Interviewer: The target is bacterial translation initiation factor IF-3: MRVNERIRARTVRVIDSDGKQLGILPIAEALKIAEDRELDLVEVAPNASPPVCKIMDFGKYKYELKKRQKEAKKKQVSFDVKTMELRPFIGEADLGFKLKKAKKWLEDGDKVKILMIFRGRELVHKNKGFDVVNRVIDELSELGIVERKPVFQGRKIEALMSPNRKKEGGKKNGEVKTAKNSKEKV

The starting minibinder is: DPDLYSLHFFHEDKDGIGTPFFVFYPKNEPNGLVKVYAYGVEKPEIMTLDEFRKKYPDAEEIEFDQ

The predicted pose of the binder on its target:
């Protein structure tokens, strides 16, 4: 990244410190504007025609780069595992409330542990428990994917759902084969 | 060292506001999440590599090294 007098182009498109365009200017005029503001002229897009330069504090830019790089190295983005507790004969209203909460958790980026608990004689209704768990999975399927299938163990059925990766521009549908031919340039 | 690809690119939004971006992406996680920072903005956007390429198609020519 070239800065100030290291910029070789004779004419540049100048972006002001607030991000607005100043237009296409001779390099000498662009340097003067940056100097008058006690800032730097930074060639932010050298391959454009003409090259794009921004008026900014390059020291602050380098500081932010190092700061963001350090933050990105912190390994785990912390996420919580939230537990959705269920009973085999849960009422529709109670299930609706729990589903609403679980949807919110997935939207917030948390994992959802679905926990069906059998108490007393409820244990004879293992199939009903699986039916409810599978229904919950289906209801959450637009917001999450099954990380761990339902497993009966002890006196409970346990499953784990992860949030779908998204997405601002569009809804992803698990289009895995889009493992892209990465075009990389050094 | 690090276990990250990093790159920077310049992006102009639909309102004509141009800002430098910092992008970080794990080297050892082929489907890892991409962290996208606009210069001067504290909070990153977090997305998949495919989502990143759709949102910032102009960044395809940029290397994820420093």
């Amino acid at each position: 990244m070239r800065v100030n007098e290291r910029i070789r182009a004779r004419t540049v498109r100048v972006i002001d410190s607030d991000g607005k365009q100043l237009g296409i200017l001779p390099i000498a005029e662009a340097l003067k504007i940056a100097e008058d503001r006690e800032l730097d002229l930074v060639e932010v897009a050298p391959n454009a025609s003409p090259p794009v330069c921004k008026i900014m504090d390059f020291g602050k830019y380098k500081y932010e780069l190092k700061k963001r790089q350090k933050e990105a190295k912190k390994k785990q983005v912390s996420f919580d595992v939230k537990t959705m507790e269920l009973r085999p004969f849960i009422g529709e209203a109670d299930l609706g409330f729990k589903l609403k909460k679980a949807k919110k958790w997935l939207e917030d980026g948390d994992k959802v542990k679905i926990l069906m608990i059998f108490r007393g004689r409820e244990l004879v209704h293992k199939n009903k428990g699986f039916d409810v768990v599978n229904r919950v999975i289906d209801e959450l399927s637009e917001l999450g994917i099954v990380e761990r299938k339902p497993v009966f163990q002890g006196r409970k059925i346990e499953a784990l759902m992860s949030p779908n990766r998204k997405k601002e521009g569009g809804k992803k549908n698990g289009e895995v084969k889009t493992a892209k031919n990465s075009k990389e340039k050094v | 060292d690090p276990d990250l690809y990093s790159l920077h690119f310049f992006h102009e939004d639909k309102d004509g506001i141009g800002t430098p971006f910092f992008v970080f992406y794990p080297k050892n996680e082929p489907n890892g999440l991409v962290k996208v920072y606009a210069y001067g903005v504290e909070k990153p956007e977090i997305m998949t590599l495919d989502e990143f390429r759709k949102k910032y198609p102009d960044a395809e020519e940029i290397e994820f090294d420093q």

Designer: Every structure and every effect on binding described here comes from computation, not from an experiment.

Interviewer: What happens with G to T at binder position 18 and N to M at position 31?

Designer: The modelled interface deteriorates. Binder G18 had a backbone hydrogen bond to target G19, while N31 had no steady partner. The variant cannot be placed reliably, so the cause is unclear.

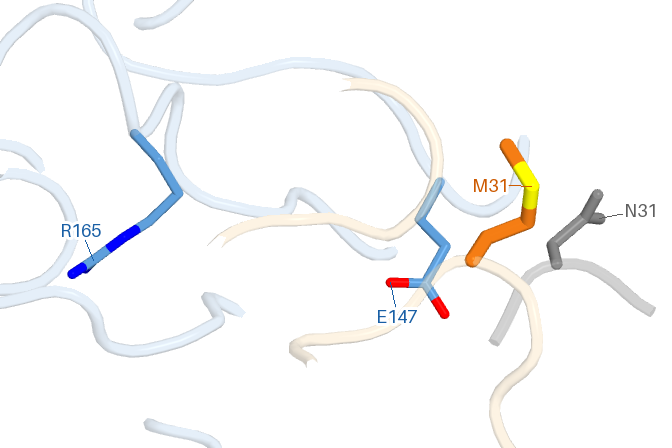
N to M at position 31 near target E147 and R165, with the old side chain gray, the new orange and target residues blue. Throughout, dashed lines are the polar contacts of just the one model drawn; the text follows the consensus of the predictions, so the two can differ.

Interviewer: And K to V at position 35, with Y to F at position 37?

Designer: It deteriorates sharply, leaving no dependable pose. Binder K35 grazed target A72, and Y37 rested on target R68. Losing the charge or the hydroxyl could matter, but their effects cannot be separated.

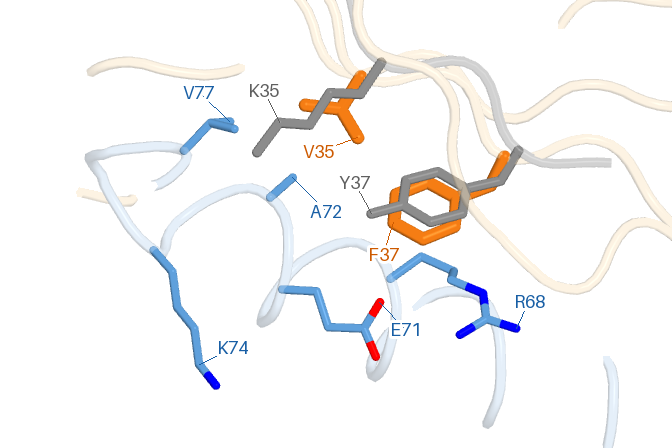
Y to F at position 37 and K to V at position 35, near target R68, E71 and A72.

Interviewer: What about P to L at position 20, K to R at position 35 and V to G at position 41?

Designer: The modelled interface improves greatly, and this becomes the parent. Binder P20 lay against target K54 and Y61; leucine meets V44, M56 and Y61, plausibly filling a hydrophobic patch better. Binder R35 reaches target A72 and K75 and forms a salt bridge with E168. Binder G41 keeps the backbone bond to target R68. The pose shifts, and binder Y37 gains a hydrogen bond to target E71. No single substitution can take the credit.

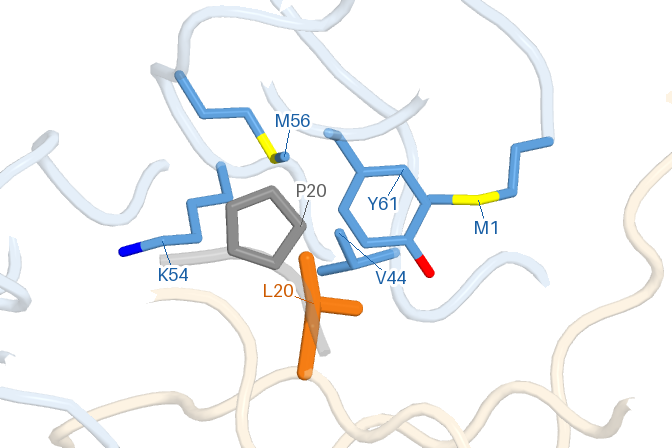
P to L at position 20, among target V44, K54, M56 and Y61.

Interviewer: Then L to V at position 20 and A to S at position 38?

Designer: A large deterioration follows, with no trustworthy pose. Binder A38 had no stable contact. Valine may be too short for leucine's patch, although the serine could also contribute.

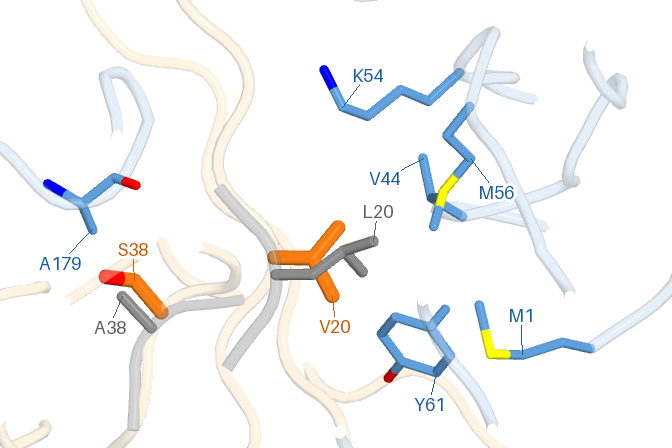
L to V at position 20 and A to S at position 38, with target V44, M56 and Y61.

Interviewer: How about T to S at position 19, E to K at position 29 and K to Y at position 43?

Designer: The modelled interface holds level, so the parent stays. Binder K29 gains a salt bridge to target D80, while S19 and Y43 contact little or nothing. Binder G16 loses its bond to target Q21, perhaps offsetting the gain.

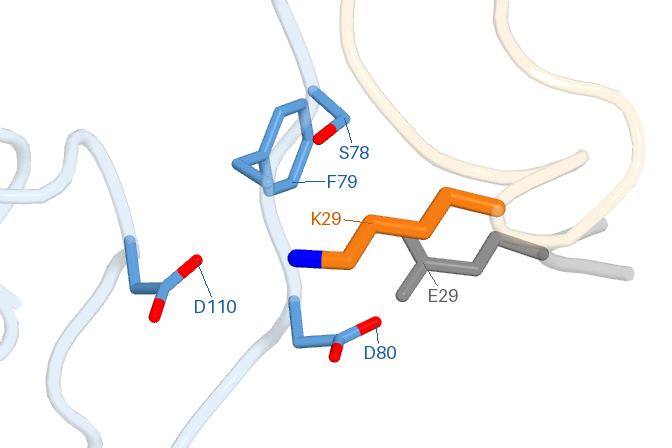
E to K at position 29, near target F79 and D80.

Interviewer: And E to D at both positions 42 and 60?

Designer: Essentially no change. Binder position 42 still skims target R68. The shorter D60 loses a hydrogen bond to target N47, while binder I46 settles against target R165.

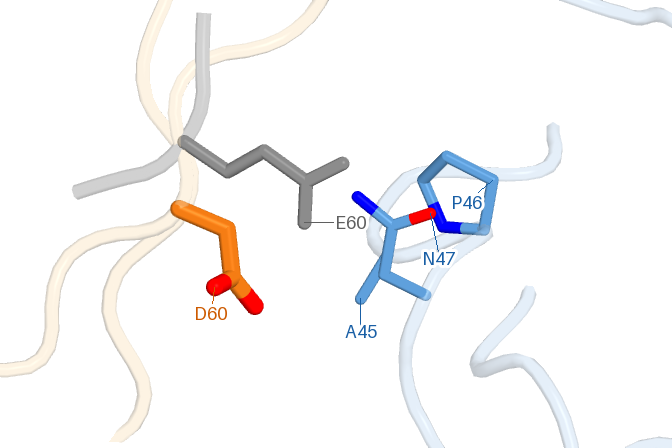
E to D at position 60, beside target A45, P46 and N47.

Interviewer: What do E to V at position 12 and F to I at position 24 do?

Designer: The modelled interface deteriorates severely, and the pose becomes uncertain. Binder E12 formed a salt bridge with target R13 and a hydrogen bond with Q21; binder F24 covered target L65, R68, Q69 and A72. Valine lacks the charge and isoleucine the broad ring, so either could be responsible.

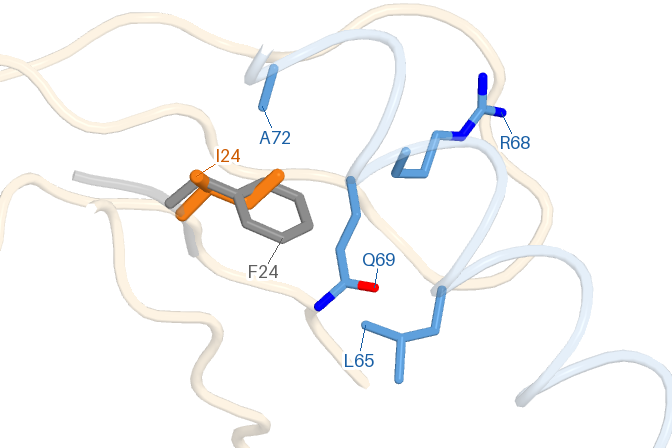
F to I at position 24, with target L65, R68, Q69 and A72.

Interviewer: Next, D to S at position 1 and G to S at position 18?

Designer: The modelled interface improves, giving a new parent. Binder position 1, previously unengaged, hydrogen-bonds to target K73. Binder S18 bonds to target K54, which glycine only brushed. Small hydroxyl side chains seem to suit these lysines, though the pose also moves.

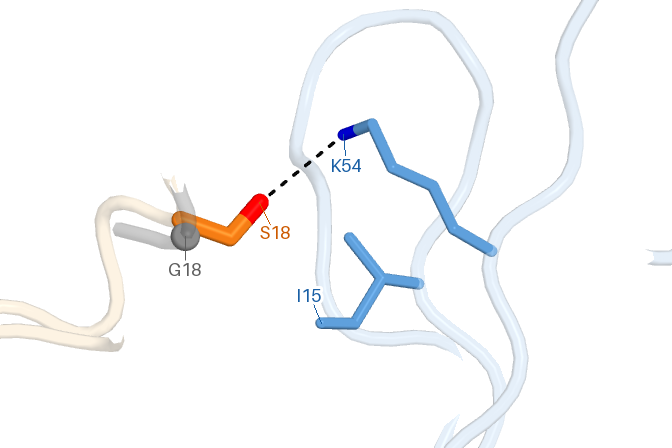
G to S at position 18, near target I15 and K54.

Interviewer: And D to K at position 3 with I to V at position 62?

Designer: The result is much the same. Binder position 3 remains without a partner. Binder V62 adds target P46 to its contacts with M1 and V44, but binder F64 leaves M1.

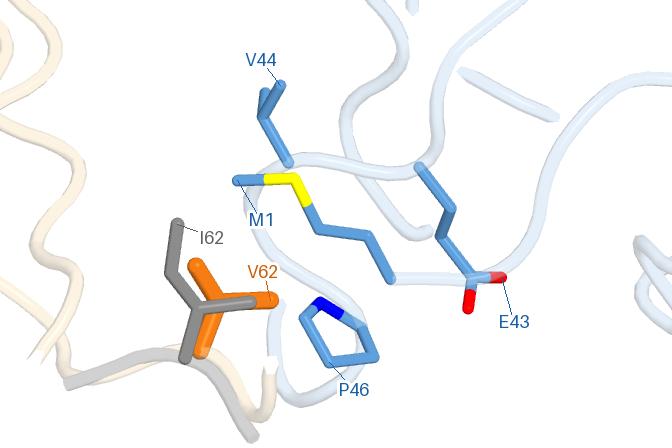
I to V at position 62, among target M1, V44 and P46.

Interviewer: What comes of Y to I at position 25 and P to D at position 26?

Designer: Together they improve the modelled interface, and both carry forward. Binder D26 keeps proline's contact with target Q76 and adds a hydrogen bond to the V77 backbone, a natural role for a carboxylate. In the shifted pose, binder S1 bonds to target Q76 and binder N28 meets target F79. Position 25 has no steady contact either way, but could act indirectly.

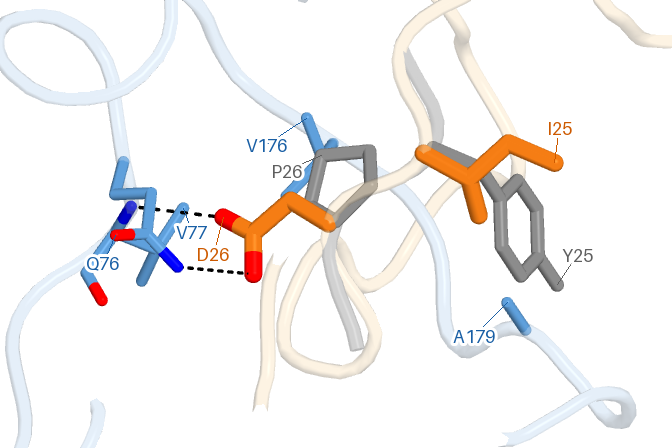
P to D at position 26 and Y to I at position 25, with target Q76 and V77.

Interviewer: How do S to Y at position 6 and D to T at position 26 fare?

Designer: The modelled interface deteriorates. Binder Y6 sits more fully against target L65 and Q69, but T26 loses the bond to target V77, and the new binder S1 and N28 contacts vanish. Those losses may outweigh the added packing.

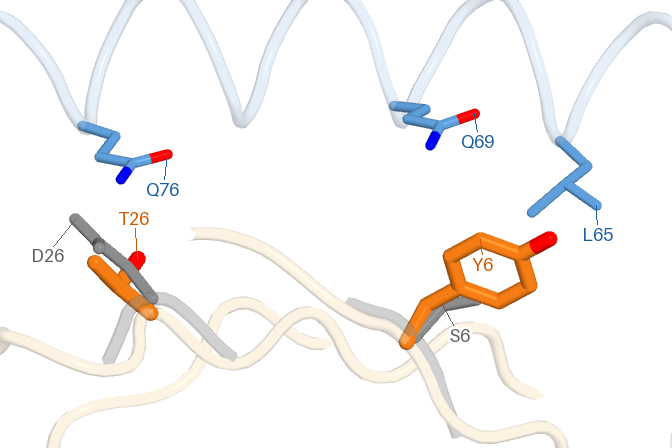
D to T at position 26 and S to Y at position 6, with target L65, Q69 and Q76.

Interviewer: And D to L at position 26 with F to D at position 64?

Designer: Again it deteriorates. Leucine's side chain cannot hydrogen-bond, and the same contacts disappear. Binder F64 also nestled against target M1, F58, Y61 and L65, a largely nonpolar surface where aspartate only grazes M1. Either loss could explain it.

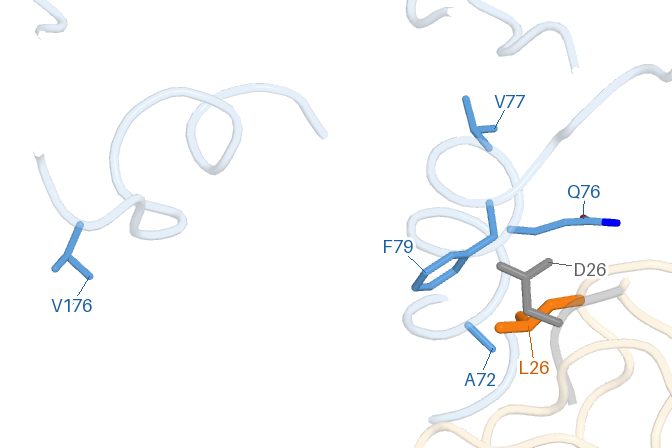
D to L at position 26, near target Q76, V77 and F79.

Interviewer: What about E to Q at position 42 and D to E at position 65?

Designer: Little changes. Binder position 42 still only brushes target R68, and position 65 loses a faint contact with target M1. Both appear peripheral.

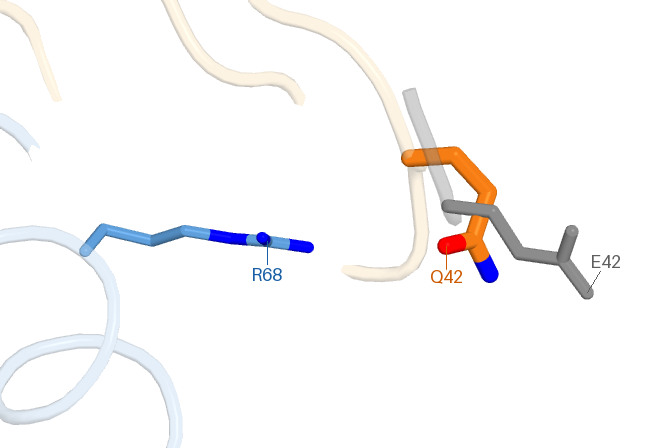
E to Q at position 42, beside target R68.

Interviewer: Then Y to R at position 5 and E to D at position 29?

Designer: The modelled interface stays about even. Binder position 5 remains unengaged, D29 sits closer against target V77, and binder S6 bonds to target Q69. The contacts don't explain the lack of benefit.

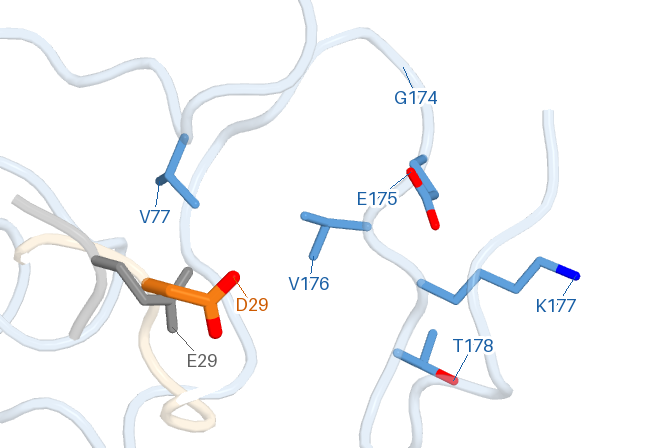
E to D at position 29, near target V77 and V176.

Interviewer: And P to I at position 2 with D to Y at position 26?

Designer: That is on a par with the parent, which stays. Binder I2 gains contact with target K73, while S1 loses its bond to target Q76. Binder Y26 bonds to the target backbone at A72 instead of V77, which may explain why this variant holds up when those with threonine or leucine do not.

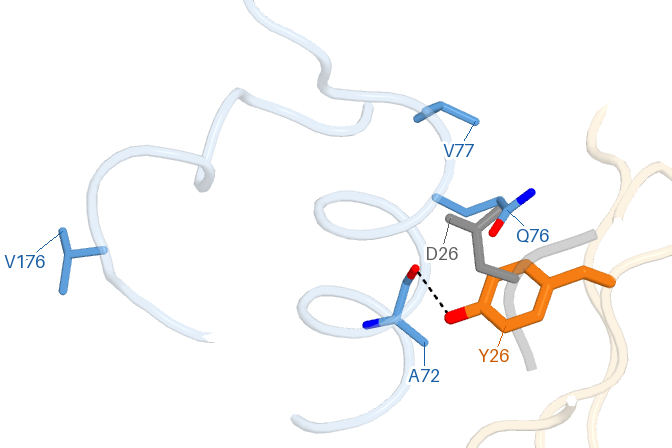
D to Y at position 26, with target A72, Q76 and V77.

Interviewer: What follows from L to I at position 4, E to F at position 12 and I to V at position 25?

Designer: The modelled interface deteriorates greatly. Binder position 12 loses target R13 and Q21, position 4 slides from target A72 and K73 to Q76, and position 25 stays unengaged. Binder H8 also leaves target Y61 as the pose shifts. The lost salt bridge is a plausible cause, though no variant isolates it.

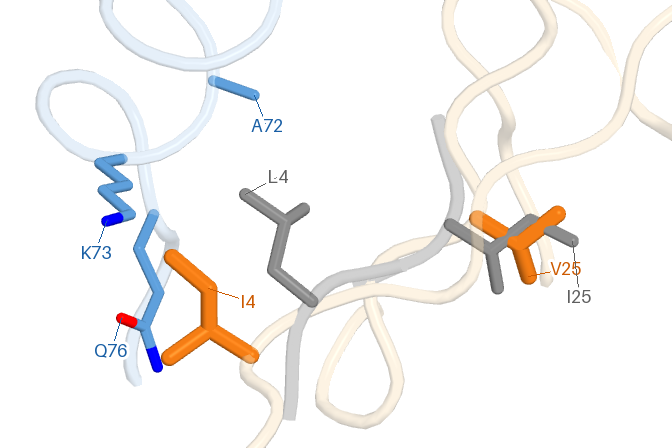
L to I at position 4 and I to V at position 25, with target A72, K73 and Q76.

Interviewer: How about E to R at position 29 and N to D at position 31?

Designer: No appreciable difference results. Binder R29 leans on target V77, which glutamate only skimmed, and position 31 stays marginal. Charge at position 29 seems to matter little.

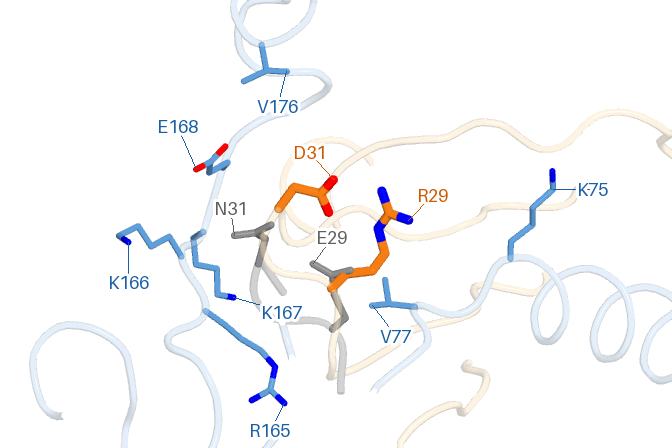
E to R at position 29 and N to D at position 31, near target V77 and K166.

Interviewer: And L to I at position 33 with G to K at position 40?

Designer: The modelled interface deteriorates. Binder position 33 has no steady contact either way, but position 40 loses its backbone bond to target E64, and binder N28 leaves target F79. Glycine may allow a loop shape that lysine disfavors.

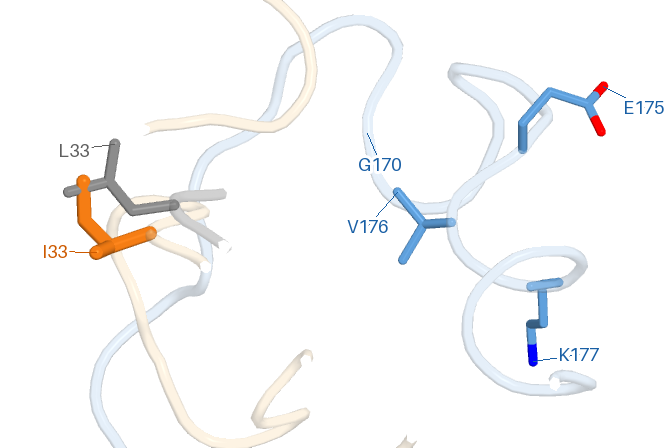
L to I at position 33, near target E175 and V176.

Interviewer: Which design is best overall?

Designer: The one carrying S1, S18, L20, I25, D26, R35 and G41, whose modelled interface is confidently predicted and greatly improved over the start: SPDLYSLHFFHEDKDGISTLFFVFIDKNEPNGLVRVYAYGGEKPEIMTLDEFRKKYPDAEEIEFDQ

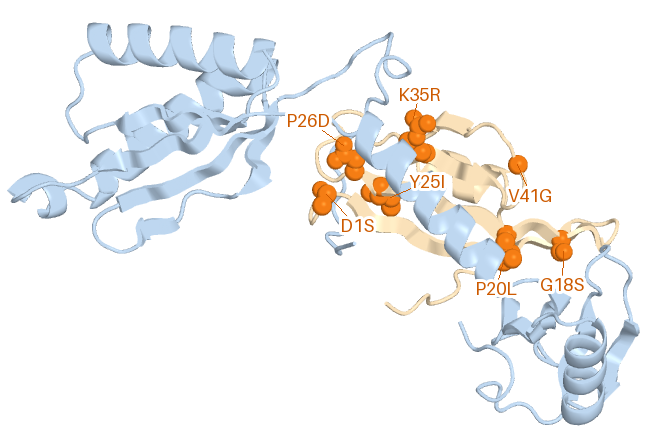
The final complex, with the target pale blue, the binder pale orange and side chains that differ from the start as orange spheres.

Interviewer: What does this target want from a binder?

Designer: The predictions favor a hydrophobic strand face: binder F10 on target I15, V44 and V52, binder L20 on target V44, M56 and Y61, and binder L4, F22 and F24 along the target helix. Binder H8, R35, Y37, Y39 and F64 cover more of that helix.

Around this core, they favor polar partners: an acid at binder position 12 for target R13, serines at 1 and 18 for target Q76 and K54, and a side chain at 26 that hydrogen-bonds to the target backbone. Glycines at 40 and 41 suit the loop that bonds to target E64 and R68.

They disfavor variants that make binder E12 nonpolar, shrink L20 or F24, put an acid at 64 or a lysine at 40, or strip the polar groups from 35 and 37. Because the substitutions come in groups, each preference remains an inference.